Interface mutations in a nanobody directed at quinol monooxygenase YgiN

An aspartate lying on a helix between a lysine and an arginine is the most distinctive residue of this site on YgiN, a quinol monooxygenase from Pseudomonadota. The binder is a nanobody, and numbering is sequential along each chain shown. Nothing here is measured; all structures and effects are predicted.

Target sequence: MFVVTVSIEVNAGQVDAFLPLMLQNARASLSSEPGCRQFDVYTNPERPEAVFLFEVYDSAAAFDAHLSSDHFKQFDRVTAEMIASKQVETFTEVQG

Starting binder sequence: QVQLVESGGGLVQAGGSLRLSCAVSGRTVNSNAIGWFRQAPGKEREFVATIALILDKTLYADSVKGRFTISRDTAKNMVFLQMNSLKIEDTALYYCAVFSPGLGGGGITVDDVYYWGQGTQVTVSS

Folding the sequences together gives this model.
Amino acid sequence: MFVVTVSIEVNAGQVDAFLPLMLQNARASLSSEPGCRQFDVYTNPERPEAVFLFEVYDSAAAFDAHLSSDHFKQFDRVTAEMIASKQVETFTEVQG
Amino acid sequence: QVQLVESGGGLVQAGGSLRLSCAVSGRTVNSNAIGWFRQAPGKEREFVATIALILDKTLYADSVKGRFTISRDTAKNMVFLQMNSLKIEDTALYYCAVFSPGLGGGGITVDDVYYWGQGTQVTVSS
Repeated sequence: MFVVTVSIEVNAGQVDAFLPLMLQNARASLSSEPGCRQFDVYTNPERPEAVFLFEVYDSAAAFDAHLSSDHFKQFDRVTAEMIASKQVETFTEVQG
Repeated sequence: QVQLVESGGGLVQAGGSLRLSCAVSGRTVNSNAIGWFRQAPGKEREFVATIALILDKTLYADSVKGRFTISRDTAKNMVFLQMNSLKIEDTALYYCAVFSPGLGGGGITVDDVYYWGQGTQVTVSS
């Protein structure tokens, strides 16, 4: 399993426009990518511009396929100017 | 808004080396791909090399593999292109570019680019 977390700060006043686009990207990822297992979108009422993603892929290659997909590229281009900051972290499952 | 400032271009003899730098300012692009395109006289812009920052992966055009090396300094928000064993056909205007982070699929084209630099000239003489 390959886990990706994304912490996004959306520009003030743009969250209501951003969230539908993110949910569309999440839905397309789950329906169109065989290697995308989970794509959850979270908000925090006390920090209204914060959006957090929890994503699970079969592998790093599956995540690269997500980043190369048409639905992600369109989402990324449309939302690029709505994002004040973005931090992406990746994790590999520990076998035990 | 994002600004890209290239430097390090110049005149160099065939077989020589040159190092290009790209400084990125305006906002942090640490989740994008940053790389280089080039345009020779009378030709289309073509992809040269890139580094995708999330997966820390590199990709090179076939014409430059083994001769060019892309690297980055994350703290300074800079990307470098080390060009060795330069050939006359490497003569071109070299552009720094920021584009979508995925390196898979059907190749990297100018349509994937979000932001362009002004370009820096590299001239290789015999």

In the starting model, the binder's CDR1 loop rests Ser31 against target Lys86, and CDR2 sets Ile54 and Leu55 against target Phe63. CDR3 follows the target's helices, where binder Asp112 pairs with target Lys73 and binder Tyr114 hydrogen-bonds to the aspartate, target Asp76. Each mutant is made from and compared with the current lead, initially this design.

The first mutant, p.Arg27Leu, replaces a CDR1 arginine that grazes target Ala80 and Ile83. The mutation is predicted to be a large loss for binding. No reliable bound arrangement emerges, so contacts cannot explain the result, although a long, polar side chain may matter here.

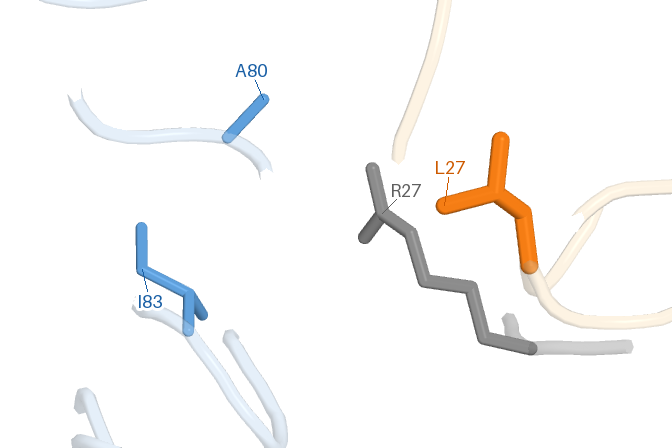
Mutation p.Arg27Leu is overlaid on the earlier pose beside target Ala80 and Ile83, with the old side chain gray, the new one orange and target residues blue. Only one of the repeated predictions is pictured each time, with dashes for its possible hydrogen bonds; the description keeps to bonds found in a majority of the models.

The next mutant combines p.Arg27Lys, p.Ala52Arg and p.Gly102Ala. Binder Arg27 grazes target Ala80 and Ile83, Ala52 in CDR2 has no stable contact, and Gly102 in CDR3 brushes target Asp64, Leu67 and Ser68. As a result of these mutations, predicted affinity increases, and all three pass into the current lead. Lys27 hydrogen-bonds to the target backbone at Ala80 and Ile83, Arg52 forms a salt bridge with target Asp64 and lies against Leu67, and Ala102 meets target Lys73. These additions may outweigh the backbone hydrogen bonds lost at binder Leu103 and Gly104, but no single mutation can be credited.

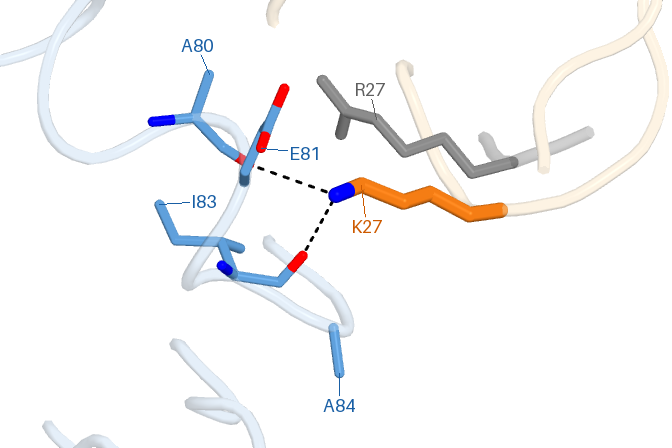
Mutation p.Arg27Lys is shown with target Ala80, Glu81, Ile83 and Ala84.

In CDR3, p.Pro101Glu replaces a proline resting on target Phe72 and Asp76. The modelled effect on the binder's hold is a much looser grip. Glu101 keeps the Phe72 contact and forms a salt bridge with target Lys86, but also puts negative charge near Asp76. That repulsion, perhaps with the loss of proline's rigidity, probably costs more than the bridge returns.

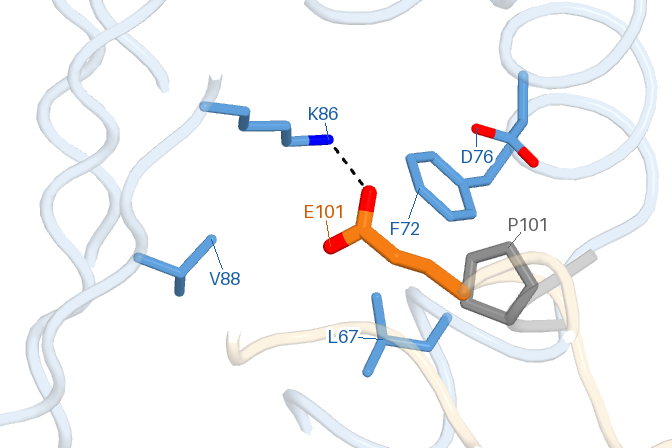
Mutation p.Pro101Glu is shown with target Leu67, Phe72, Asp76, Lys86 and Val88.

Mutations p.Lys27Tyr, p.Leu55Phe and p.Pro101Phe together place an aromatic ring in each loop. The original residues respectively bond to the target backbone at Ala80 and Ile83, touch target Phe63, and cover target Phe72 and Asp76. Put simply, this binder is expected to stick far less tightly. It cannot be placed on the target with confidence. Crowding and lost lysine hydrogen bonds are both plausible causes.

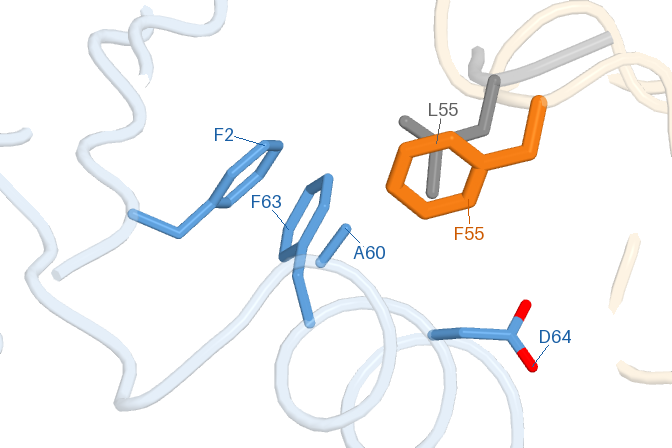
Mutation p.Leu55Phe is shown with target Phe2, Ala60, Phe63 and Asp64.

Mutation p.Ser100Glu alters a CDR3 serine in faint contact with target Lys73 and Asp76. It is a large computed loss for binding. The model settles on no dependable complex, but an added carboxylate near Asp76 could again be repelled, despite the neighbouring lysine.

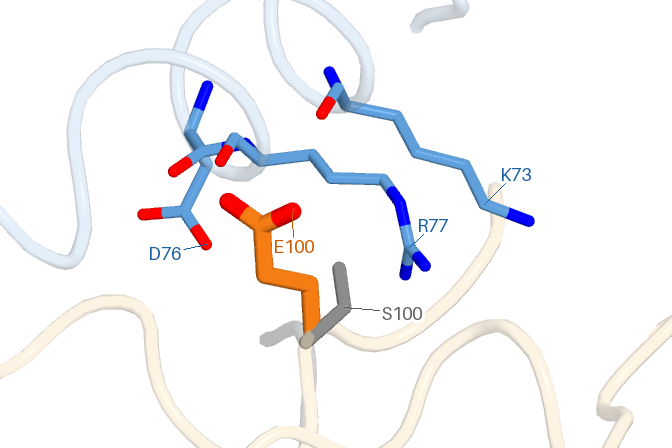
Mutation p.Ser100Glu is overlaid on the earlier pose beside target Lys73, Asp76 and Arg77.

Another mutant carries p.Lys27Leu, p.Arg52Lys and p.Asp111Ser. Beforehand, Lys27 bonds to target Ala80 and Ile83, Arg52 engages target Asp64 and Leu67, and the Asp111 backbone bonds to target Arg77. With these mutations, predicted affinity decreases sharply, and the bound position becomes uncertain. Leucine at position 27 is a suspect, given its earlier effect alone, but the other mutations may contribute.

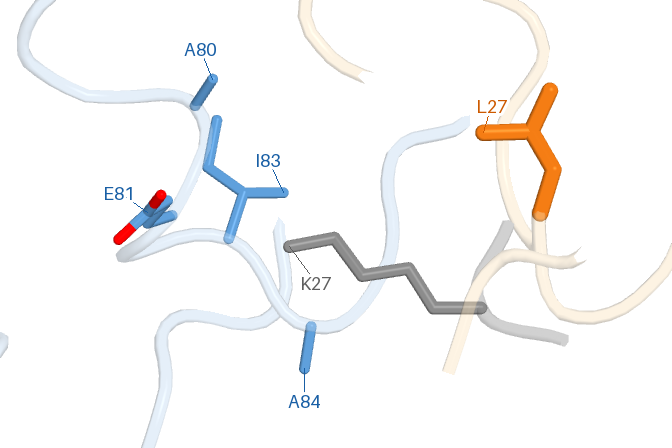
Mutation p.Lys27Leu is shown with target Ala80, Glu81, Ile83 and Ala84.

In CDR1, p.Ser31Asp changes a serine lying against target Lys86 and Val88. The predicted effect is a tighter hold, and this mutant becomes the current lead. Asp31 retains that packing and adds a salt bridge with Lys86. Nearby, binder Thr28 gains a backbone-to-backbone hydrogen bond with Lys86, and binder Asn30 bonds to the Val88 backbone. Charge pairing probably helps seat the loop along this target strand.

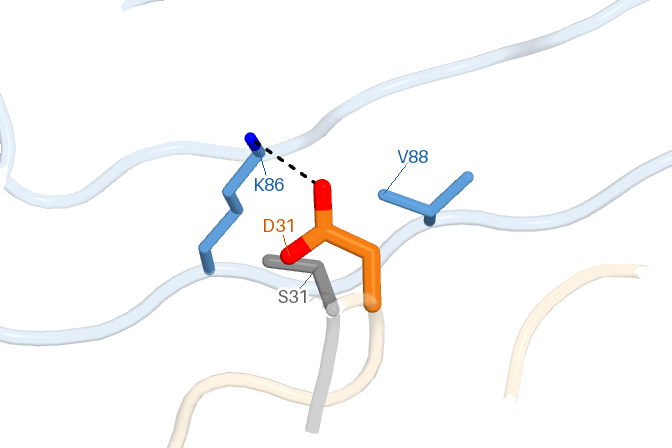
Mutation p.Ser31Asp is shown with target Lys86 and Val88.

Mutation p.Gly104Thr adds a branched side chain to a CDR3 glycine that skims target Ser68. In short, it makes the binder stick less tightly in the model. Thr104 only brushes target Ser68, Asp70 and Lys73, while binder Thr28 loses its bond to target Lys86 and binder Ala102 loses contact with target Phe72. Threonine may restrict the loop while offering little in return.

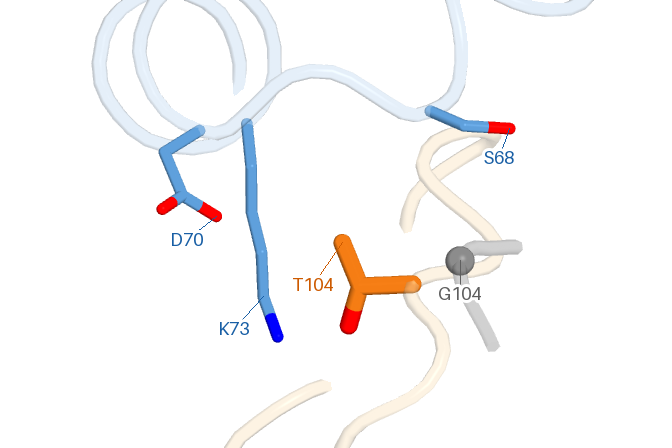
Mutation p.Gly104Thr is shown with target Ser68, Asp70 and Lys73.

In CDR2, p.Arg52Thr replaces the arginine that pairs with target Asp64 and leans on Leu67. As a result, computed affinity decreases greatly. Thr52 makes no lasting contact, and binder Ile54 comes away from target Phe63. This single mutation suggests that arginine's reach and charge help anchor the loop.

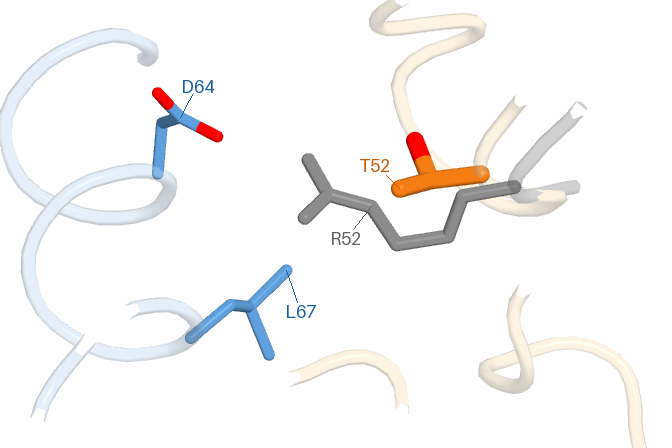
Mutation p.Arg52Thr is shown with target Asp64 and Leu67.

Mutation p.Val29Trp enlarges a CDR1 valine that touches target Lys86. The predicted hold is neither appreciably tighter nor looser, and the current lead stands. Trp29 spreads across target Ile83, Ala84, Ser85 and Lys86, but binder Lys27, Thr28 and Asp31 each give up some contact with that stretch. The ring appears to exchange existing interactions for new ones of similar worth.

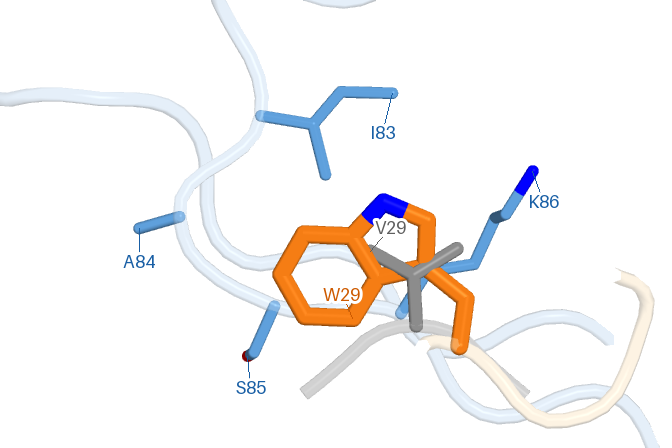
Mutation p.Val29Trp is shown with target Ile83, Ala84, Ser85 and Lys86.

Mutations p.Asn30Ser, p.Leu103Tyr and p.Tyr114Lys come together. Asn30 hydrogen-bonds and packs along target Lys86 to Val88, Leu103 grazes target Leu67 and Ser68, and Tyr114 bonds to target Asp76 while covering it, Arg77 and Ala80. The combination is a large predicted loss for binding and yields no trustworthy complex. Removing the well-seated tyrosine is a plausible cause, although its effect is not isolated.

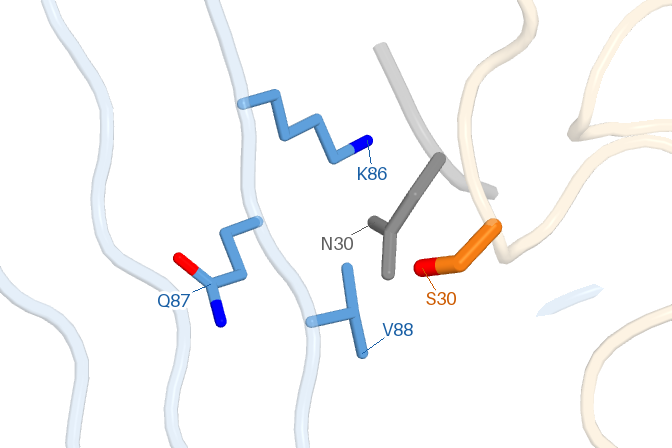
Mutation p.Asn30Ser is shown with target Lys86, Gln87 and Val88.

Mutation p.Gly104Arg puts a long, basic side chain on the glycine that skims target Ser68. Put simply, the binder is predicted to stick less tightly. Arg104 nevertheless packs against Ser68 and forms a salt bridge with target Asp70, so the contacts do not explain the decline. As with threonine, losing glycine's flexibility may be costly in this version of the binder.

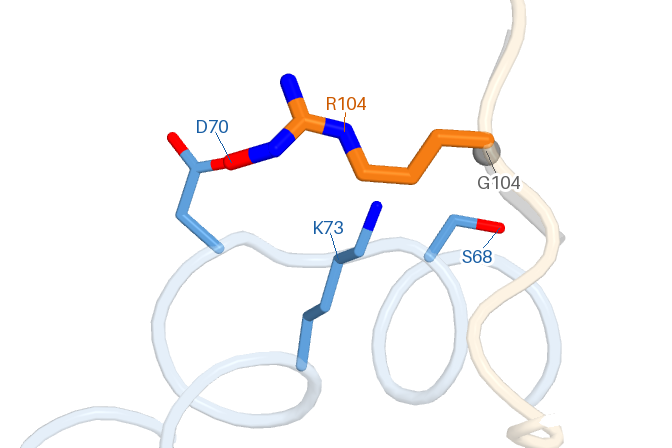
Mutation p.Gly104Arg is shown with target Ser68, Asp70 and Lys73.

The next mutant joins p.Val29Asp, p.Asp31Glu and p.Ile54Leu. Binder Val29 and Asp31 both touch target Lys86, the latter through a salt bridge, while Ile54 sits against target Phe63 and Val88. The modelled hold becomes much looser. The replacements keep the same partners, and the CDR3 backbone gains bonds to target Lys73. However, binder Lys27 and Thr28 lose hydrogen bonds to target Ile83 and Lys86, and binder Leu55 leaves Phe63. A shift in overall seating may be responsible.

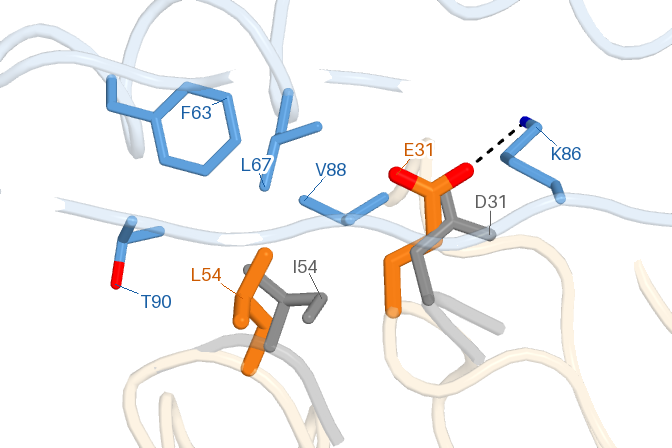
Mutations p.Asp31Glu and p.Ile54Leu are shown with target Phe63, Leu67, Lys86, Val88 and Thr90.

In CDR1, p.Asn32Lys replaces an asparagine with no persistent target contact. As a result, predicted affinity increases greatly, and the mutant becomes the current lead. Lys32 forms a salt bridge with target Asp76. Binder Gly104 and Tyr115 gain hydrogen bonds to target Ser68 and Glu81, although binder Thr28 and Asn30 lose theirs to target Lys86 and Val88. The likely benefit is that a previously idle position now gives Asp76 a positive partner.

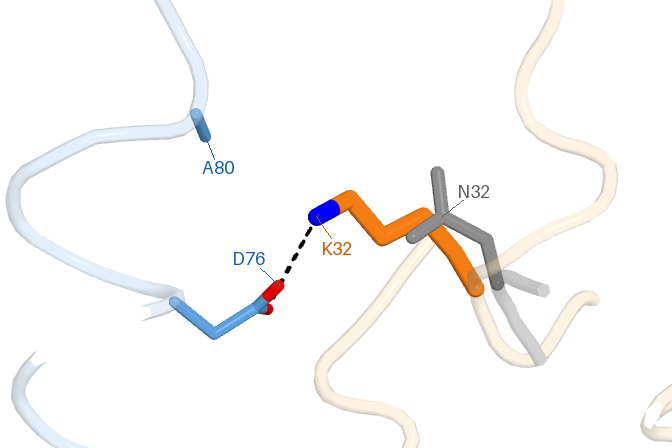
Mutation p.Asn32Lys is shown with target Asp76 and Ala80.

Mutations p.Thr58Ile, p.Gly104Thr and p.Ile108Val are combined. Of the original residues, only Gly104 engages the target steadily, through a backbone hydrogen bond to Ser68. The set is computed to be roughly binding-neutral and is not carried forward. Thr104 merely grazes Ser68, and the other two still lack stable contacts. Threonine's earlier cost may be smaller in this background or offset by the accompanying mutations.

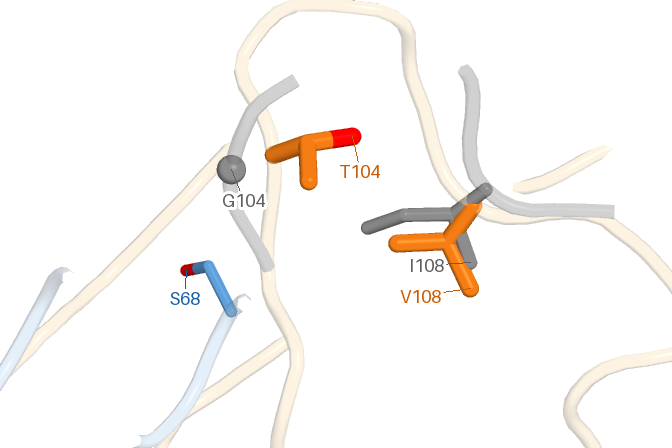
Mutations p.Gly104Thr and p.Ile108Val are shown with target Ser68.

In CDR3, p.Ala102Trp enlarges the alanine resting against target Lys73. In plain terms, the binder is expected to stick far less tightly. Trp102 touches target Ser68 and Lys73 and bonds to the Ser68 backbone, while binder Gly104 loses its own bond to that serine. This exchange hardly explains so large a drop; the bulky ring may strain the loop.

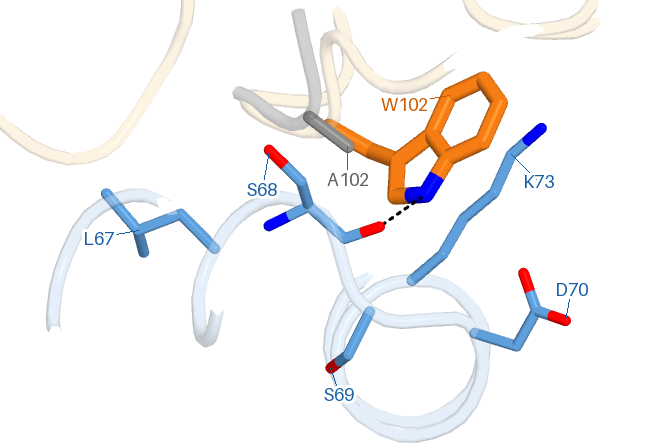
Mutation p.Ala102Trp is shown with target Leu67, Ser68, Ser69, Asp70 and Lys73.

The best design overall carries p.Arg27Lys, p.Ser31Asp, p.Asn32Lys, p.Ala52Arg and p.Gly102Ala. Its interface is modelled with confidence, and it is predicted to bind far better than the starting nanobody.

Final binder sequence: QVQLVESGGGLVQAGGSLRLSCAVSGKTVNDKAIGWFRQAPGKEREFVATIRLILDKTLYADSVKGRFTISRDTAKNMVFLQMNSLKIEDTALYYCAVFSPALGGGGITVDDVYYWGQGTQVTVSS

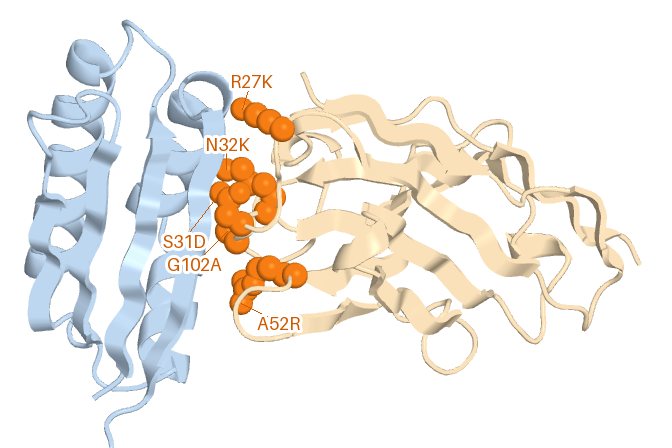
The whole final complex is shown with the target pale blue, the binder pale orange and side chains that differ from the start as orange spheres.

The predictions favor a binder that matches this target's charges position by position: Lys32 for target Asp76, Arg52 for target Asp64, and Asp31 for target Lys86. Each is supported by a single-mutation comparison, although Asp31 also lies near the like charge of Asp76 in the final model. In that model binder Lys57 also pairs with Asp64, binder Asp112 pairs with target Lys73, and binder Lys27 donates hydrogen bonds to the target backbone at Ala80 and Ile83.

Around these charges, the favored design keeps aliphatic Ile54 and Leu55 against target Phe63, Pro101 against target Phe72, and Tyr114 and Tyr115 bonded to target Asp76 and Glu81. Small residues suit binder positions 102 and 104. The predictions argue against glutamate at binder positions 100 and 101, leucine at 27, threonine at 52 and tryptophan at 102. They favor a new salt bridge or added packing mainly where it appears to fit the way the loops already sit.